# Designing a minibinder for a HIRAN domain-containing protein

The site on this HIRAN domain-containing protein poses a mixed chemical problem. Leucines and a tyrosine lie among charged side chains and exposed backbone, so a binder must cover greasy surface while giving nearby polar groups partners to replace water.

Target sequence: MNRRSFLSTLTALLGAGGASAATLSLGGQSNTEHRIELLRSPIAGFQYHDGETVWSQLRVADALQLIREADNVHDPRAVRVEWQGHILGYVPRLDNATISYLLDHQQNLQAYITALEESRNPWQRVTFTVHLAT

Starting binder, a helical design of 79 residues: MRELLKEEFRVLRERFNRLMDNSDVSEEIEEALIDEKTPHALKIIDALKNNAPDAEIMQLLAEFKEYLDSVERIVEALQ

Every verdict on binding comes from a prediction of the interface, so structures and outcomes alike are computed rather than measured. Each design applies one or two swaps to the current lead, the best binder so far, and is compared with it.

## 1. R13Y/E31S

Binder Arg13 forms a salt bridge with target Glu37, hydrogen-bonds to the backbone of Glu37 and Leu38, and rests against Leu38. Binder Glu31 grazes target Arg77. Would R13Y/E31S be preferred over the starting design?

Prediction: No, the starting design binds far better.

No reliable bound arrangement emerges. Losing arginine's polar network is the likely cause, though the swaps are not tested separately.

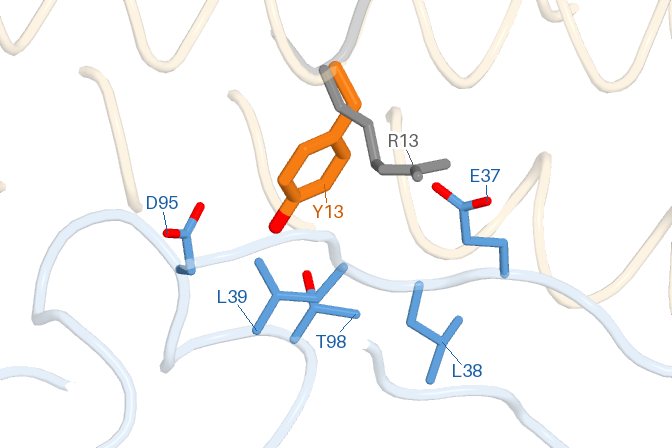
R13Y overlaid on the earlier pose, with the old side chain gray, the new one orange and target residues, including Glu37 and Leu38, blue. Only one of the repeated predictions is pictured each time, with dashes for its possible hydrogen bonds; the description keeps to bonds found in a majority of the models.

## 2. L42R

Binder Leu42 nestles against target Tyr101 and Leu102. Does L42R bind less well than the current lead?

Prediction: Yes, far less well.

The binder can no longer be placed with confidence. This hydrophobic patch probably cannot accommodate a long, charged side chain.

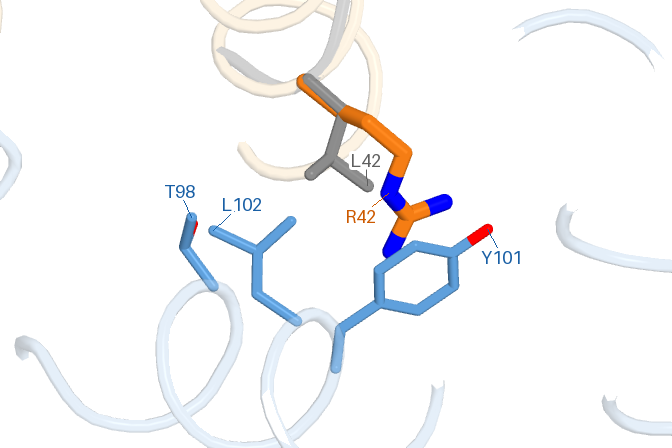
L42R overlaid on the earlier pose, beside target Thr98, Tyr101 and Leu102.

## 3. F9H

Binder Phe9 only brushes target Glu37. After F9H, does the binder hold the target more or less avidly?

Prediction: Far less avidly, it seems.

The modelled complex becomes uncertain, which so faint a contact does not explain. Phenylalanine may help support the binder's own fold.

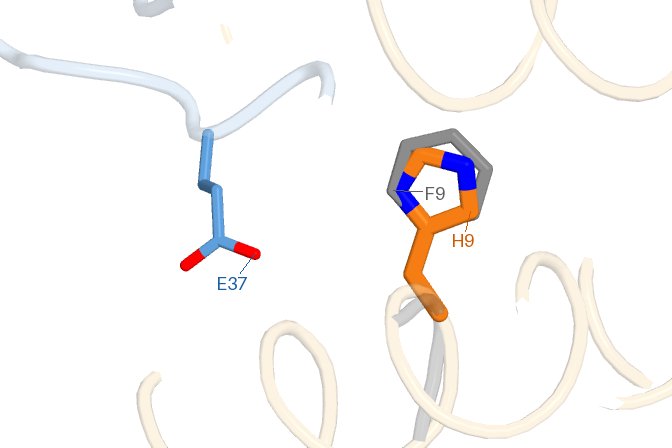
F9H overlaid on the earlier pose, near target Glu37.

## 4. R10Y

Binder Arg10 lies against target Arg40, bringing like charges together. Does R10Y weaken or strengthen the association?

Prediction: It does neither, and the lead is unchanged.

Tyr10 still leans on target Arg40, which gains a salt bridge to binder Glu7. Binder Arg13, however, loses its hydrogen bond to the target's Glu37 backbone. These changes may cancel.

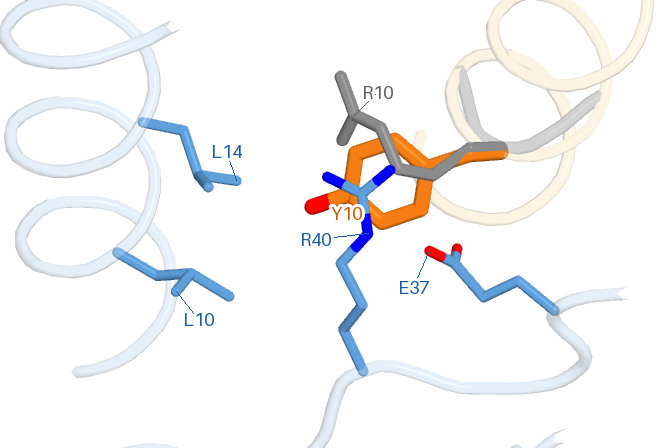
R10Y near target Glu37 and Arg40, with the old binder overlaid on the new pose.

## 5. K6Q/K43A

Binder Lys6 skims target Arg35, while binder Lys43 has no lasting target contact. Would K6Q/K43A be preferred over the current lead?

Prediction: Yes, it binds better, and both swaps are carried forward.

Gln6 hydrogen-bonds to the backbone of target Arg35 and Glu37, while Ala43 stays out of steady contact. A neutral amide plausibly suits this strand better than a positive charge beside arginine, although either swap could contribute.

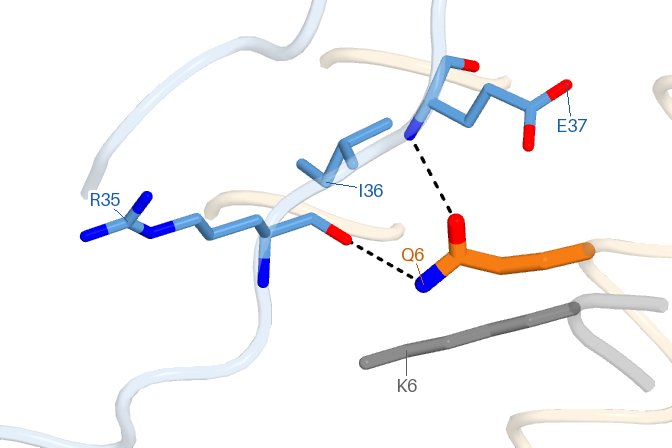
K6Q beside target Arg35, Ile36 and Glu37.

## 6. T38Y

Binder Thr38 lightly touches target Ala97 and Thr98. Does T38Y bind less well than the current lead?

Prediction: Yes, much less well.

No dependable pose is found. Tyrosine's ring may be too large for a position so close to the target helix.

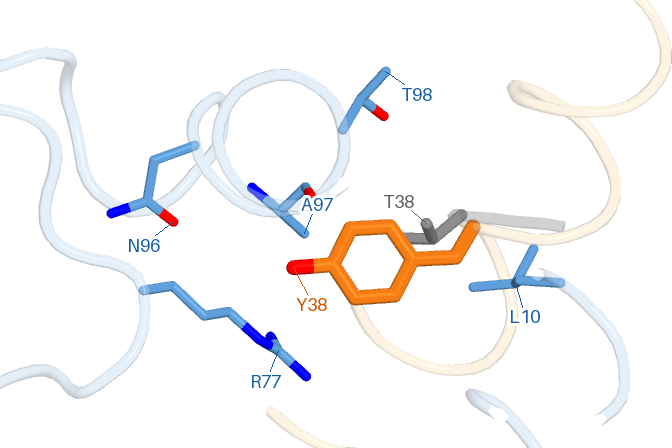
T38Y overlaid on the earlier pose, near target Asn96, Ala97 and Thr98.

## 7. Q6W

Binder Gln6 hydrogen-bonds to the target backbone at Arg35 and Glu37. After Q6W, is binding more or less avid?

Prediction: Far less avid, it seems.

The binder's placement becomes doubtful. Tryptophan cannot both donate and accept hydrogen bonds as glutamine's amide does, and its bulk may crowd the strand.

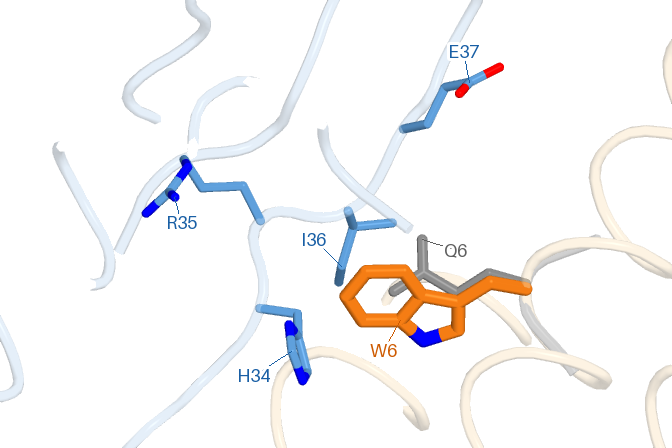
Q6W beside target His34, Arg35, Ile36 and Glu37.

## 8. R10N/K49V

Binder Arg10 rests on target Arg40. Binder Lys49 hydrogen-bonds to target Gln107 and lies against Thr134. Does R10N/K49V weaken or strengthen the association?

Prediction: It weakens it greatly.

No convincing complex forms in the model. Valine lacks lysine's reach and polar tip, and asparagine may lose packing that both arginine and tyrosine provide. Either loss could be responsible.

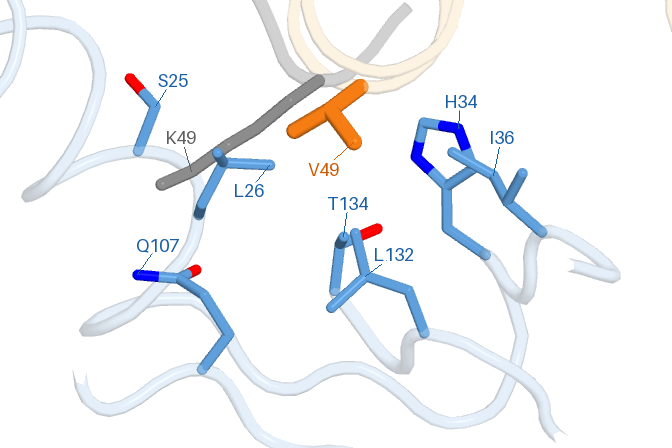
K49V with target residues including Gln107, Leu132 and Thr134.

## 9. I34Q/D46V

Binder Ile34 presses against target Leu94, while binder Asp46 has no regular target partner. Would I34Q/D46V be preferred over the current lead?

Prediction: No, the lead binds far better.

Gln34 hydrogen-bonds to the backbone of target Arg93 and Ala97 and contacts Leu94 and Ala97. Val46 meets target Leu10, Leu13 and Leu14. Binder Glu27, Asp35 and Pro39 also gain contacts, with target Arg93, Arg3 and Phe6 respectively. These additions do not explain the decline, though burying a polar amide in place of isoleucine may be costly.

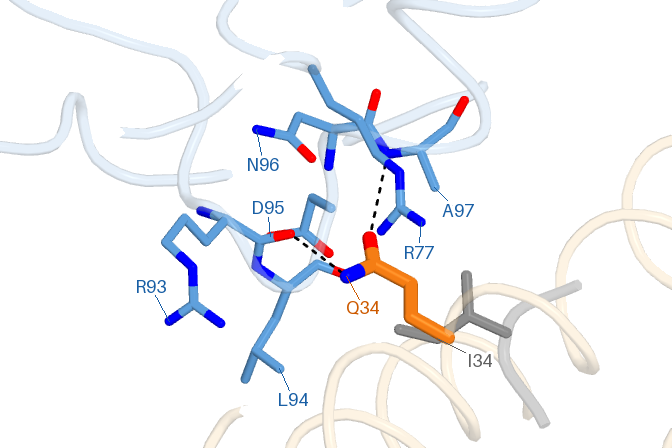
I34Q with target residues including Arg93, Leu94 and Ala97.

## 10. P39G

Binder Pro39, in the second helix, makes no persistent target contact. Does P39G bind less well than the current lead?

Prediction: No, it binds better, and P39G joins K6Q/K43A in the lead.

Gly39 makes no steady contact either, but the pose shifts and binder Thr38 settles onto target Ala97 and Thr98. Removing proline's rigid ring probably lets the helix seat more closely.

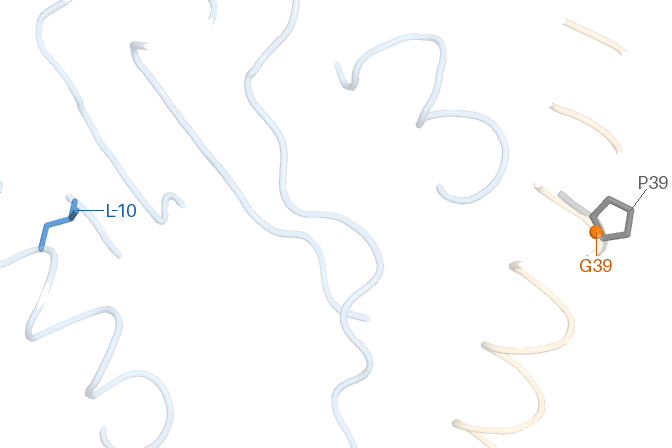
P39G with target Leu10.

## 11. E30Q

In the current lead, binder Glu30 forms a salt bridge with target Arg93 and touches Leu94. After E30Q, is binding more or less avid?

Prediction: Less avid, it seems.

The binder shifts, and Gln30 keeps the Leu94 contact without the salt bridge. Since the side chains are similar in shape, the charge is probably what matters.

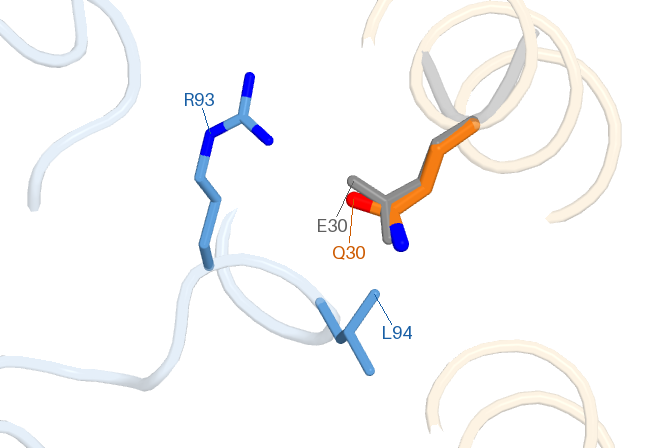
E30Q beside target Arg93 and Leu94, with the old binder overlaid on the new pose.

## 12. N51L

Binder Asn51 sits in a loop, just reaching target His34. Does N51L weaken or strengthen the association?

Prediction: It weakens it sharply.

No trustworthy pose remains. The marginal contact cannot account for this, but asparagine may support a turn that leucine adopts less readily.

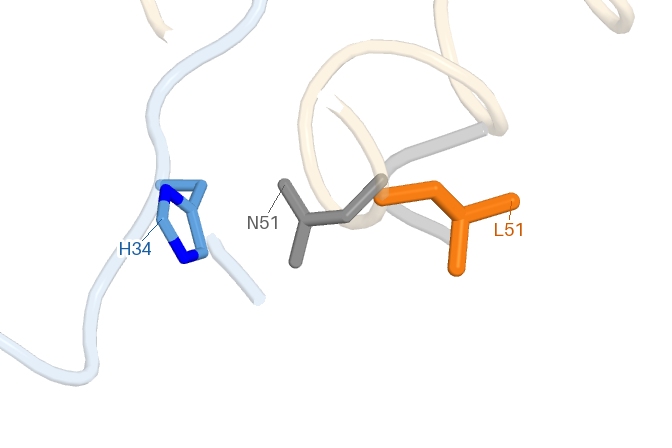
N51L overlaid on the earlier pose, near target His34.

## 13. I34L

Binder Ile34 sits against target Leu94. Would I34L be preferred over the current lead?

Prediction: No, the lead binds better.

In the shifted pose, Leu34 only grazes target Arg93 and Leu94, and binder Thr38 loses its packing against target Thr98. Leucine and isoleucine are isomers, so the fit appears to depend on where the side chain branches.

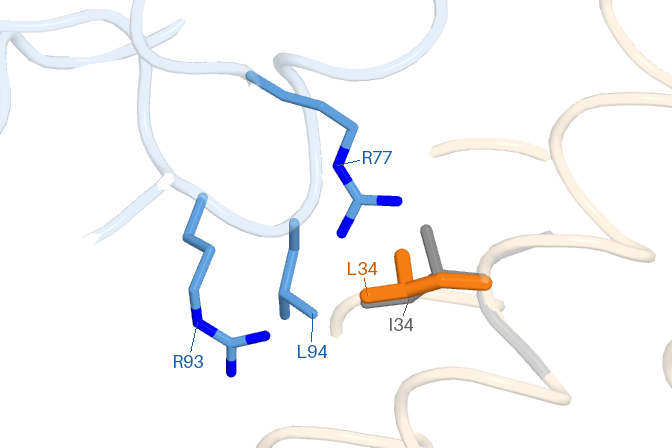
I34L near target Arg77, Arg93 and Leu94, with the old binder overlaid on the new pose.

## 14. R13K

Binder Arg13 engages target Glu37 and Leu38 through charge, backbone hydrogen bonds and packing. Does R13K bind less well than the current lead?

Prediction: Yes, far less well.

Lys13 keeps only the bond to the Leu38 backbone. As the pose moves, binder Lys37 loses its hydrogen bond to the target's Leu94 backbone, and binder Thr38 slips off target Thr98. Positive charge alone seems insufficient: arginine's broad guanidinium group can bridge partners that lysine's amine cannot.

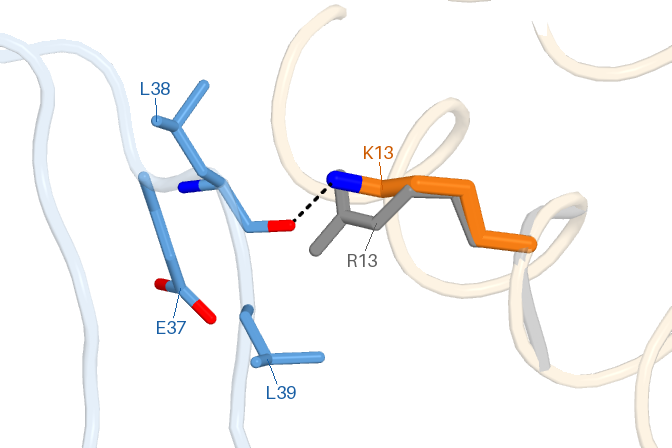
R13K beside target Glu37, Leu38 and Leu39, with the old binder overlaid on the new pose.

## 15. D21N/L42S

Binder Asp21 brushes target Leu94, and binder Leu42 covers target Tyr101 and Leu102. After D21N/L42S, is binding more or less avid?

Prediction: Much less avid, it seems.

The model finds no secure placement. Small, polar serine probably leaves the hydrophobic patch uncovered, although D21N may contribute.

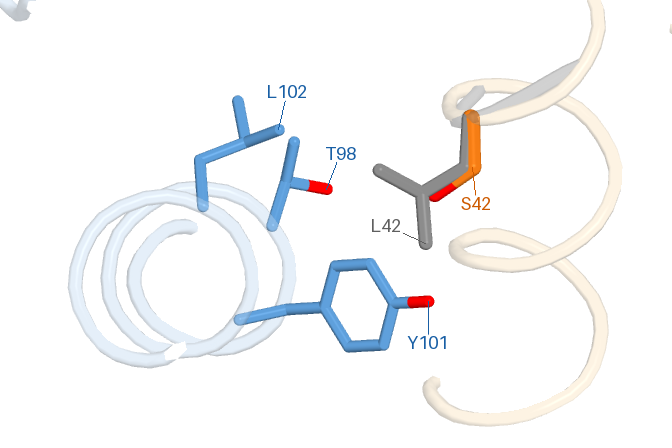
L42S overlaid on the earlier pose, beside target Thr98, Tyr101 and Leu102.

## 16. L42V

Binder Leu42 spans target Tyr101 and Leu102. Does L42V weaken or strengthen the association?

Prediction: It weakens it greatly.

The pose changes, and Val42 meets Tyr101 but no longer Leu102. Together with the arginine and serine designs, this suggests that the patch needs both hydrophobicity and leucine's reach.

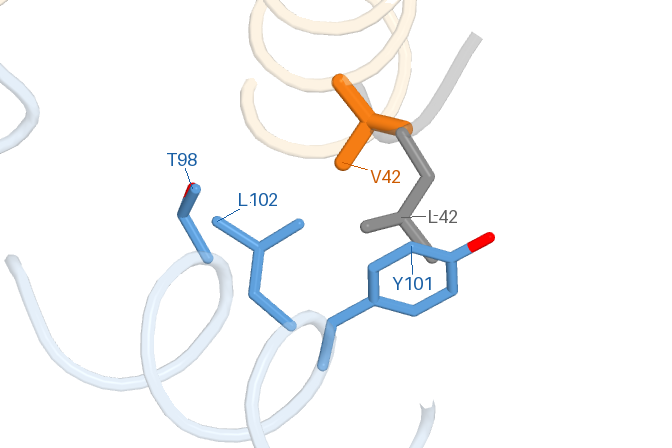
L42V beside target Thr98, Tyr101 and Leu102.

## 17. Q6K/D21S

In the current lead, binder Gln6 hydrogen-bonds to the target's Glu37 backbone, and binder Asp21 skims target Leu94. Would Q6K/D21S be preferred?

Prediction: No, the lead binds better.

The binder shifts, with Lys6 merely brushing target Arg35 and Ser21 grazing Leu94. The lost backbone bond is a likely cause, consistent with design 5, though neither design isolates it.

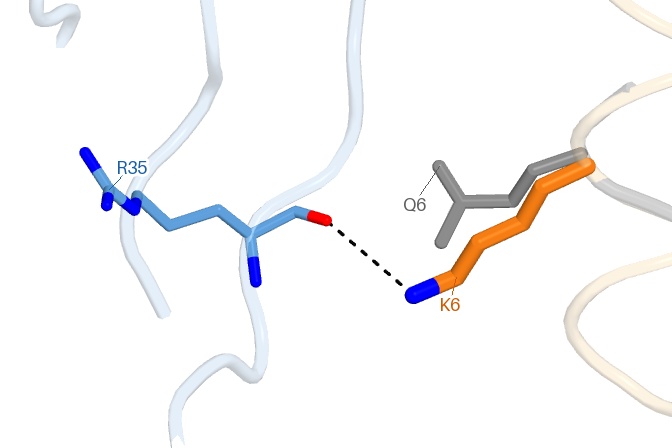
Q6K near target Arg35, with the old binder overlaid on the new pose.

## 18. M20H/D35Q

Binder Met20 leans on target Leu94, and binder Asp35 forms a salt bridge with target Arg77. Does M20H/D35Q bind less well than the current lead?

Prediction: Yes, less well.

His20 still meets Leu94, but Gln35 has no steady target partner. In the shifted pose, binder Glu31 takes over the bridge to Arg77, while binder Thr38 loses its packing against target Thr98. The replacement bridge apparently cannot compensate, and either swap may be responsible.

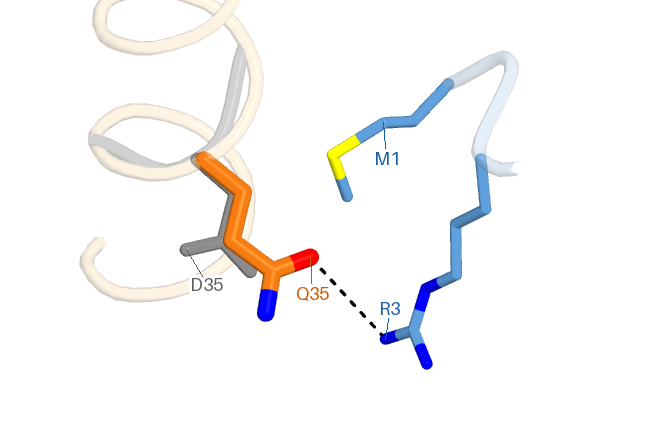
D35Q with target Met1 and Arg3, the old binder overlaid on the new pose.

## 19. F9H

Binder Phe9 still only brushes target Glu37, now in a lead carrying K6Q/P39G/K43A. After F9H here, is binding more or less avid?

Prediction: Less avid, it seems.

The pose shifts, and His9 makes no lasting target contact. The penalty is smaller than in design 3, and again the contacts offer little explanation.

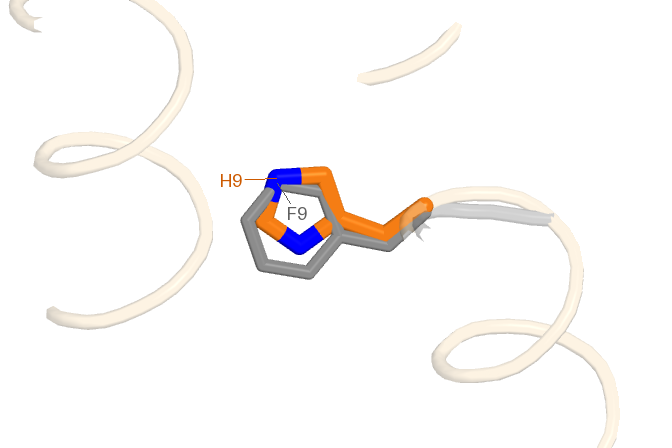
F9H with the old binder overlaid on the new pose and no target residue near enough to draw.

## What this target wants

The best design overall is design 10, carrying K6Q/P39G/K43A. It has a confidently modelled interface and is predicted to bind far better than the start.

Final sequence: MRELLQEEFRVLRERFNRLMDNSDVSEEIEEALIDEKTGHALAIIDALKNNAPDAEIMQLLAEFKEYLDSVERIVEALQ

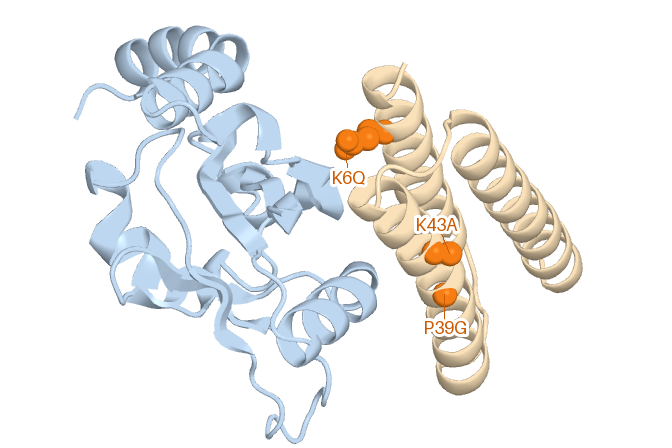
The final complex, with the target pale blue, the binder pale orange and side chains that differ from the start as orange spheres.

Along the target strand, the predictions favor side chains that hydrogen-bond to backbone: arginine at binder position 13, which also pairs with target Glu37, and probably glutamine at 6. Facing target Arg93, they favor an acid at binder position 30. Binder Asp35 plays a similar part opposite target Arg77, though its evidence comes from a paired swap.

On the target's helices, they favor closely fitted hydrophobic groups: binder Leu42 across Tyr101 and Leu102, and binder Ile34, alongside Met20, against Leu94. Compact Thr38 suits the binder's close approach to target Ala97 and Thr98, apparently helped by glycine at 39. Binder Asn17, Lys37, Ile45, Leu48 and Lys49 also make contacts but are not tested individually, while position 10 accepts arginine or tyrosine.

The predictions disfavor bulky rings at binder positions 6 and 38, a charged or shorter residue at 42, and even the conservative swaps R13K and I34L. They also favor keeping binder Phe9 and Asn51, despite how little either touches the target.